# Binder mutations against a bacterial DNA methyltransferase

The target is bacterial methylated-DNA--[protein]-cysteine S-methyltransferase.

Target sequence: MEVEMGRRVSMERRKGMSSIRFATARTDLGWILVAGTERGICAIALGDSRKALVDLFKVRFVGAEHREGDPESVRRLRRVTEWIMSPRHDLDLALDIRGTAFQRRVWKELRRIPAGETASYGEVARRIGKPGASRAVARACATNLLALAVPCHRVVRSDGDPGGYRWGVERKRALLEREAGGKDVVP

Starting minibinder sequence: MTEEERAKEVLKPIQEEALRAIERDDFPEELIFRMEFAARENSDAAKRSGALDLELLKRFFRAVYGQ

In silico complex, binder last:
């Protein structure tokens, strides 16, 4: 029991705000932002503008402290950028998955879709025990905070149409192509 | 019309819609994207002027993203 530590209850209440650390880098898919807490990565985003990525991240995590460039954030970023160049395996990093219970249920099922494979929105709905909920599944995909690690780019329409992607359909197609061949794509 | 008055007029309806979405726990994708856009495009000036309600933004995105 940490009786001696009772001293921090009042002060830590005010300092108990979330601290989210992040880093950015340029890749052949554009800018990438990776953010995390002590528990793991809580956001991965792709875009054409570093500033836009950082601004959106801060909006989505409004109320938290944000710190850029600490060593762990840089290490996490390096791991993700290396994966983008050679996506042979699932991204094996600790995640701090936020979300409603339904979102987390969907995102957990997405993580079971192997690289090189896809599932339809309806198939995902069935796997979570909610057949007929394909539109709700699509919404959960559109609100995914963790590009790549929660592979919503692997969810497509039943007719094979890729559908939408939060970070651009062009990036979705590129990711699917890299994964389908099992080969690195030359930049 | 001043720039502040224009911002308030433009931002008032979307913030009213966001509040209703929170109350109903129902977040259409279009609303989420519009709120993100509004928060990005008007972040500093609109927040300081009060045209964009920071506490509403916190409530909205915490509800949407389960935070």

Nothing here is measured: both the structures and the effects on binding are computed predictions.

## Step 1: Leu57→Tyr

Problem: Consider Leu57→Tyr in the binder. Does it raise, lower or preserve predicted binding?

Solution: It lowers predicted binding, so the starting design remains the parent sequence. Leu57, on helix 3, only grazes target Val62, yet with tyrosine the binder cannot be placed confidently. The larger ring may fit poorly here.

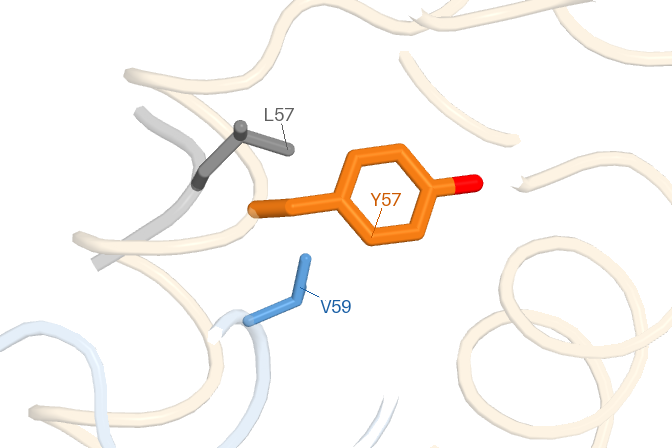
Leu57→Tyr near target Val59, with the old side chain gray, the new one orange and the target blue. Only one of the repeated predictions is pictured each time, with dashes for its possible hydrogen bonds; some don't hold up in repeat predictions, and the text doesn't count them.

## Step 2: Arg62→Ser

Problem: Does Arg62→Ser strengthen the binder's hold on the target?

Solution: No, modelled binding weakens, and the mutation is dropped. Arg62, on helix 3, brushes target Val62 and Gly63, while the serine variant has no reliable placement. Such light contacts do not explain the loss.

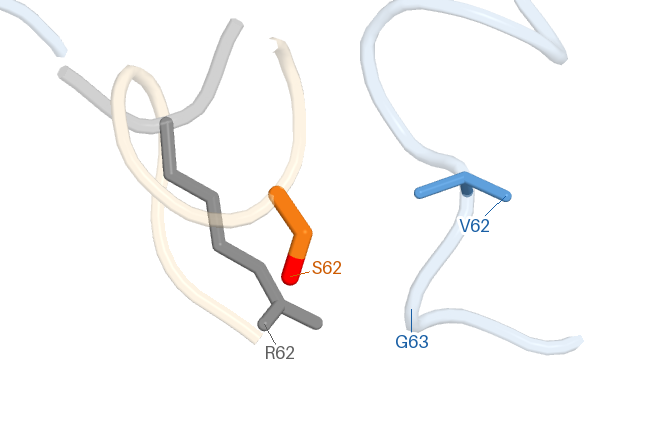
Arg62→Ser with target Val62 and Gly63.

## Step 3: Ser43→Leu

Problem: What is the likely effect of Ser43→Leu?

Solution: A gain in binding is predicted, and this variant becomes the parent sequence. Ser43, on helix 2, has no stable target contact. Leucine just reaches target Val59, and binder Glu36 now rests against target Arg60. A little more hydrophobic cover for the valine may help.

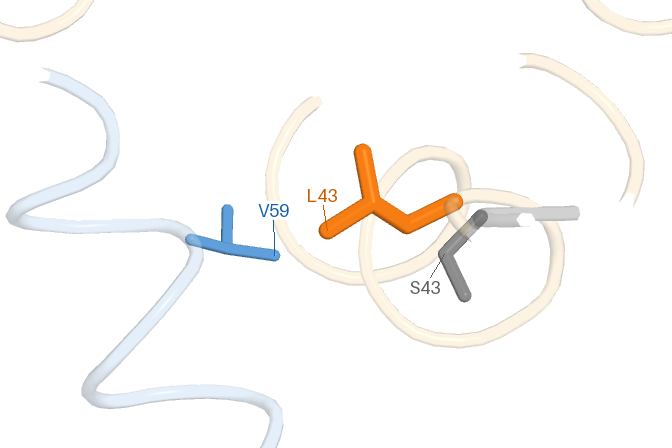
Ser43→Leu with target Val59.

## Step 4: Ala63→Gln

Problem: Does Ala63→Gln make the binder stick better?

Solution: No, predicted binding worsens, and alanine stays. On helix 3 it lightly touches target Thr100, whereas glutamine finds no lasting partner. The binder shifts: despite some new packing, its Glu29 and Glu36 lose contacts, and its Asp44 approaches target Asp55, probably bringing repulsion.

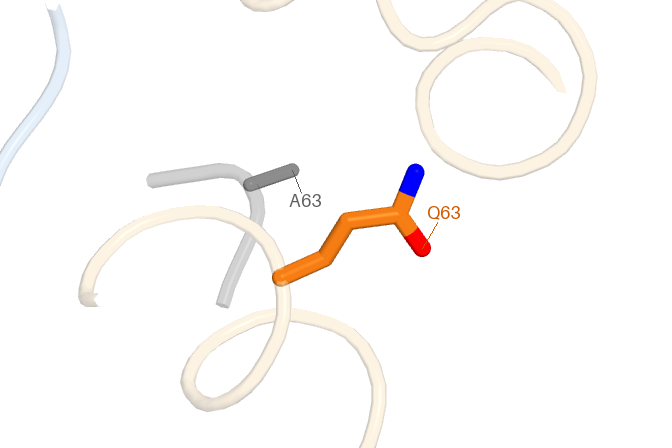
Close-up of Ala63→Gln.

## Step 5: Glu36→Gln

Problem: Is Glu36→Gln deleterious to binding?

Solution: Yes, it is predicted to be highly deleterious and is discarded. Glu36, on helix 2, lies against target Leu56 and Arg60 and forms salt bridges with target Arg60 and Arg166. With glutamine, no dependable binding arrangement emerges. The two side chains are similar in size, which points to the negative charge as what matters.

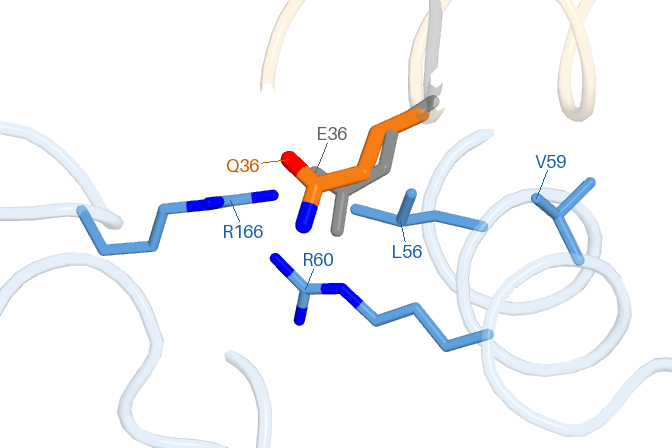
Glu36→Gln laid onto the earlier design's pose, with target Leu56, Val59, Arg60 and Arg166.

## Step 6: Lys58→Tyr

Problem: Does Lys58→Tyr disrupt association with the target?

Solution: Yes, modelled association weakens, so lysine stays. From helix 3, lysine contacts target Val62 and Gly63; tyrosine contacts Val59 and Val62. The binder moves, gaining contacts with target Thr100, Phe102 and Arg139, but its Glu29, Glu36 and Ala39 lose packing against target Ala142, Leu56 and Val59, respectively. The losses apparently outweigh the gains.

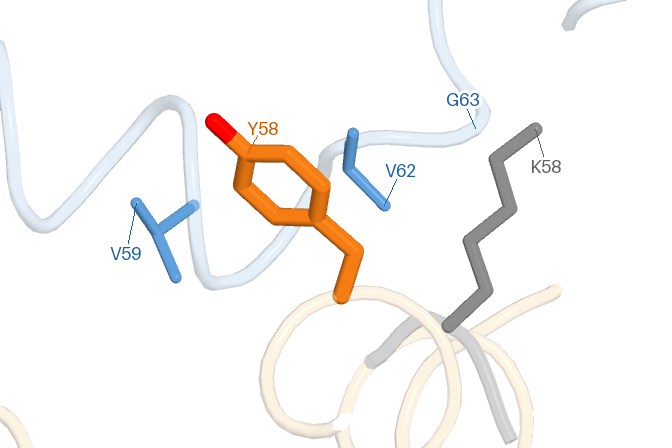
Lys58→Tyr with target Val59, Val62 and Gly63.

## Step 7: Arg40→Ala

Problem: Consider Arg40→Ala. Does it raise, lower or preserve binding?

Solution: It raises predicted binding and joins the parent sequence. Both residues sit against target Asp55 and Leu56 from helix 2. Binder Phe61 gains contact with target Arg60, although binder Tyr65 loses its hydrogen bond to that arginine and binder Glu36 leaves target Leu56. A small side chain may let the helices settle together more easily.

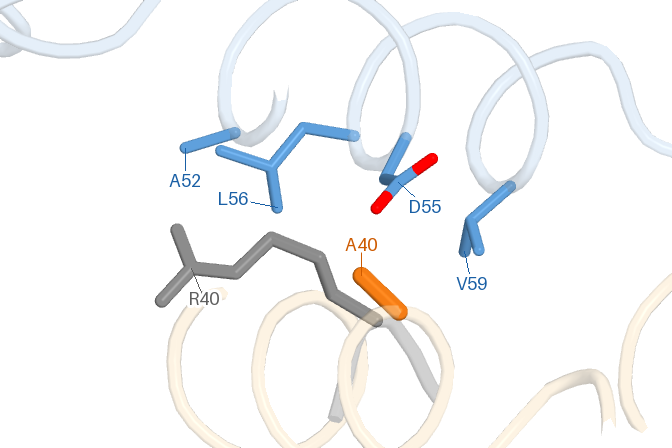
Arg40→Ala with target Ala52, Asp55, Leu56 and Val59.

## Step 8: Phe33→Val

Problem: Does Phe33→Val strengthen the binder's hold?

Solution: No, computed binding gets weaker, and phenylalanine stays. Phe33, on helix 2, leans on target Arg166, while valine makes no consistent contact. Aromatic rings pair well with arginine, and valine is probably too short to substitute.

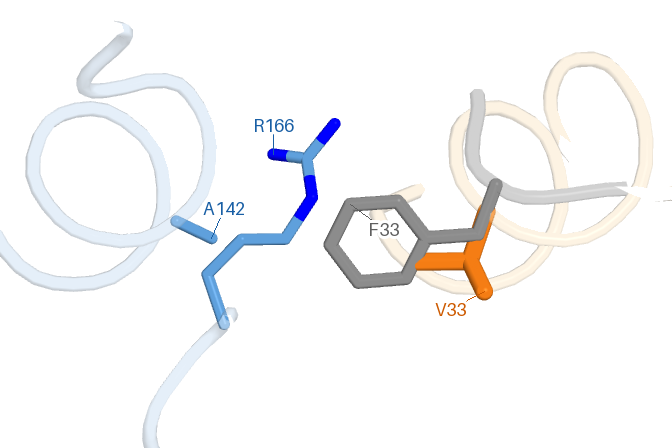
Phe33→Val with target Ala142 and Arg166.

## Step 9: Glu29→Leu

Problem: What is the likely effect of Glu29→Leu?

Solution: The prediction is a gain in binding, and the mutation is carried forward. Glu29, on helix 2, contacts target Ala142; leucine covers both Ala142 and Arg139. A nonpolar side chain plausibly suits the alanine's methyl group and the arginine's hydrocarbon stem.

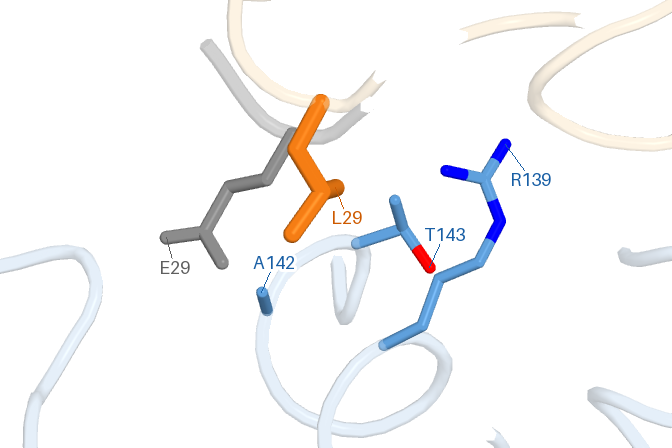
Glu29→Leu with target Arg139, Ala142 and Thr143.

## Step 10: Leu57→Ile

Problem: Would you expect Leu57→Ile to make the binder stick better?

Solution: No, predicted binding worsens, leaving the parent sequence unchanged. Leucine skims target Val59 and Val62, whereas isoleucine presses on Val62 alone. Since tyrosine also loses here, leucine's shape seems to matter beyond its hydrophobicity.

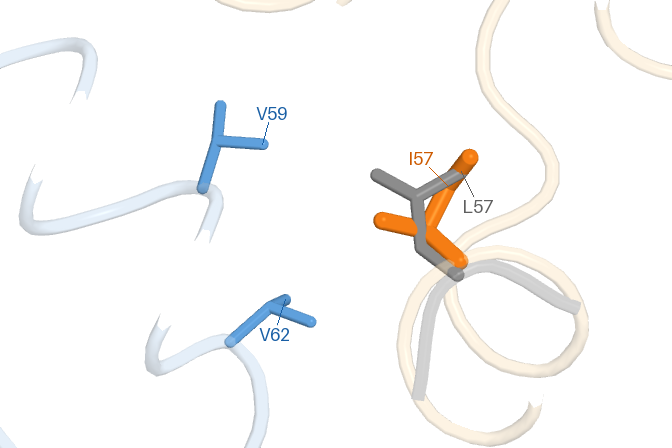
Leu57→Ile with target Val59 and Val62.

## Step 11: Phe27→Asp

Problem: Is Phe27→Asp deleterious to binding?

Solution: Yes, a large loss is predicted, and phenylalanine stays. This loop position keeps its backbone hydrogen bond to target Arg139, and aspartate even adds a salt bridge to it, so the contacts do not explain the result. Perhaps the ring supports the binder's own loop.

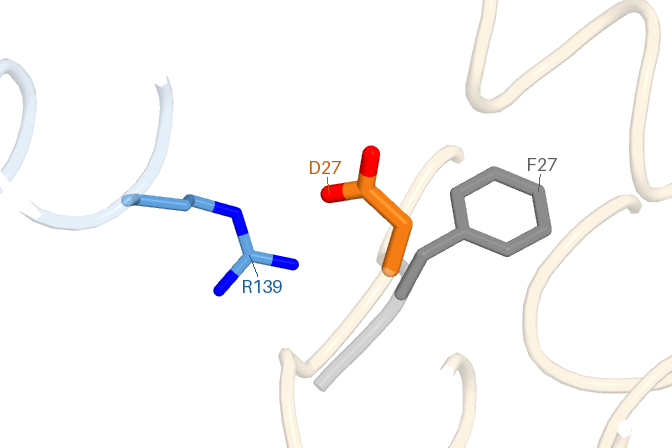
Phe27→Asp with target Arg139.

## Step 12: Glu36→Tyr

Problem: Does Glu36→Tyr disrupt association?

Solution: Yes, modelled association suffers badly, and glutamate stays. Tyrosine lies against target Leu56 and Arg166 but forfeits both salt bridges. Backbone hydrogen bonds from binder Phe27 to target Arg139 and binder Tyr65 to target Gly99 also disappear. As with glutamine, the missing charge is the likely cause.

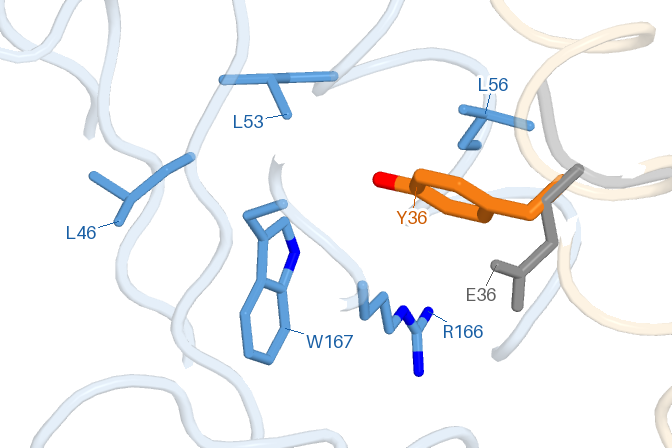
Glu36→Tyr, with the old binder laid onto the new pose, beside target Leu46, Leu53, Leu56, Arg166 and Trp167.

## Step 13: Ala40→Leu

Problem: Consider Ala40→Leu. Does binding rise, fall or hold steady?

Solution: Predicted binding falls sharply, so alanine stays. Leucine still contacts target Asp55 and Leu56, but the latter now meets binder Glu36 in place of Phe37. As with arginine, the extra bulk may crowd the facing helices.

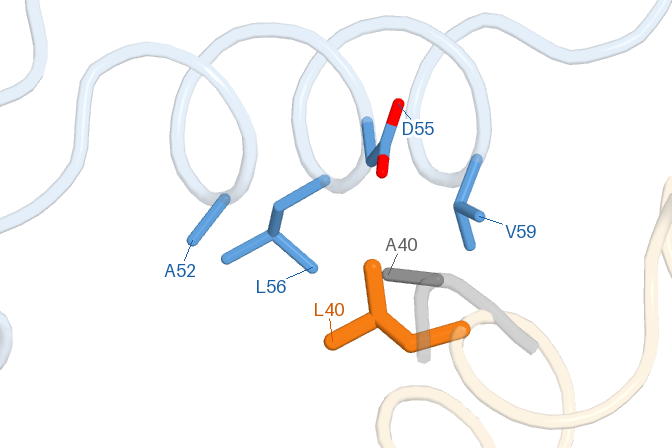
Ala40→Leu with target Ala52, Asp55, Leu56 and Val59.

## Step 14: Ala39→Val/Phe61→Val

Problem: Does Ala39→Val/Phe61→Val strengthen the binder's hold?

Solution: Yes, predicted binding strengthens, and both mutations enter the parent sequence. Position 39, on helix 2, keeps its contact with target Val59. On helix 3, Phe61 packs against target Val59 and Arg60, while Val61 only brushes these and Val62. Binder Leu57 settles onto target Val59, and binder Lys58 leaves target Gly63. The hydrophobic cluster may fit better, but neither mutation can be credited alone.

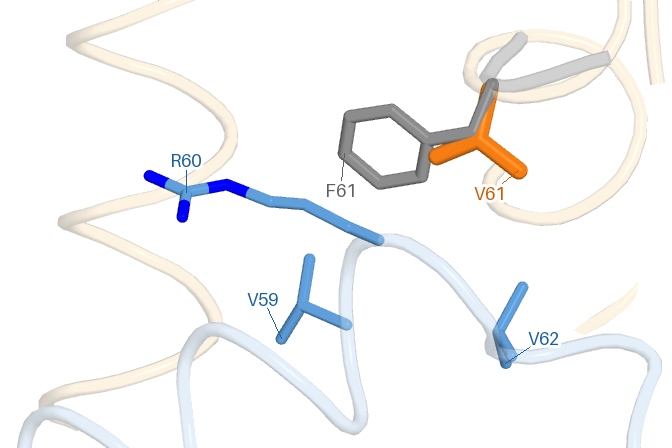
Phe61→Val with target Val59, Arg60 and Val62.

## Step 15: Ala40→Asn

Problem: What is the likely effect of Ala40→Asn?

Solution: A large loss in binding is predicted, and the mutation is dropped. Asparagine keeps alanine's contact with target Asp55 but loses Leu56, and binder Phe27 loses its hydrogen bond to target Arg139. Charged, nonpolar and polar alternatives all trail alanine, suggesting that size is the constraint.

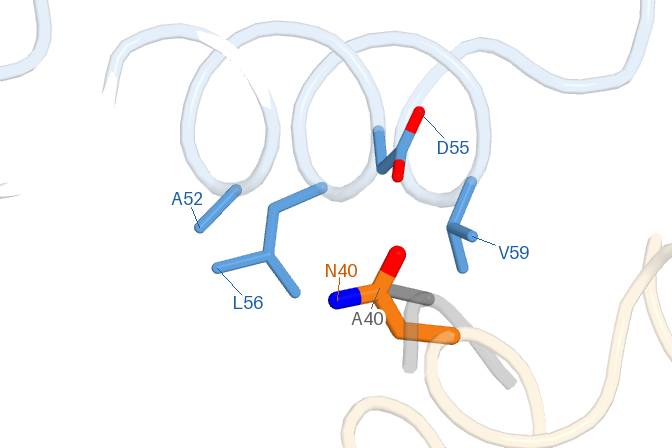
Ala40→Asn with target Ala52, Asp55, Leu56 and Val59.

## What this target wants from a binder

The best design carries Glu29→Leu/Ala39→Val/Arg40→Ala/Ser43→Leu/Phe61→Val and is predicted to bind far better than the start.

Final sequence: MTEEERAKEVLKPIQEEALRAIERDDFPLELIFRMEFAVAENLDAAKRSGALDLELLKRFVRAVYGQ

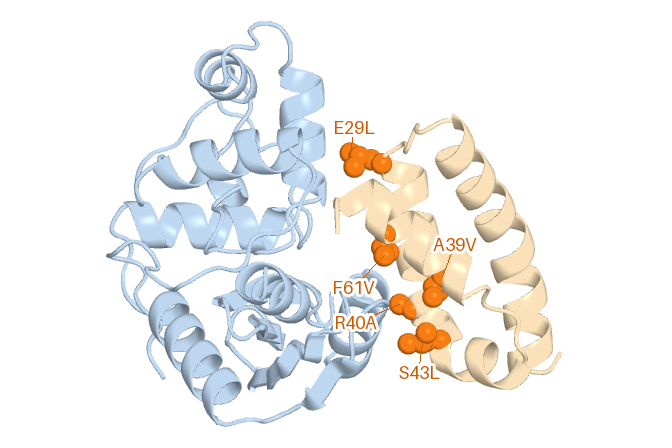
The final complex, with the target pale blue, the binder pale orange and side chains that differ from the start as orange spheres.

The predictions favor glutamate at binder position 36, bridging target Arg60 and Arg166, and a small alanine at 40, against target Asp55 and Leu56. They favor leucine at 29, over target Arg139 and Ala142, and aliphatic side chains around target Val59: leucines at 43 and 57, and valines at 39 and 61, tested only together. Binder Phe27, Phe33, Lys58, Arg62 and Ala63 each outperform the one replacement tried.

Several untested binder positions also carry the modelled interface. Phe37 covers target Leu56, and Tyr65 covers target Thr143 and Leu145. Hydrogen bonds link binder Val64 to target Gln103, Tyr65 to target Gly99 and Arg166, and Gln67 to target Arg60.

The predictions disfavor neutralizing binder position 36, enlarging 40, placing aspartate at 27, and placing tyrosine at 57 or 58.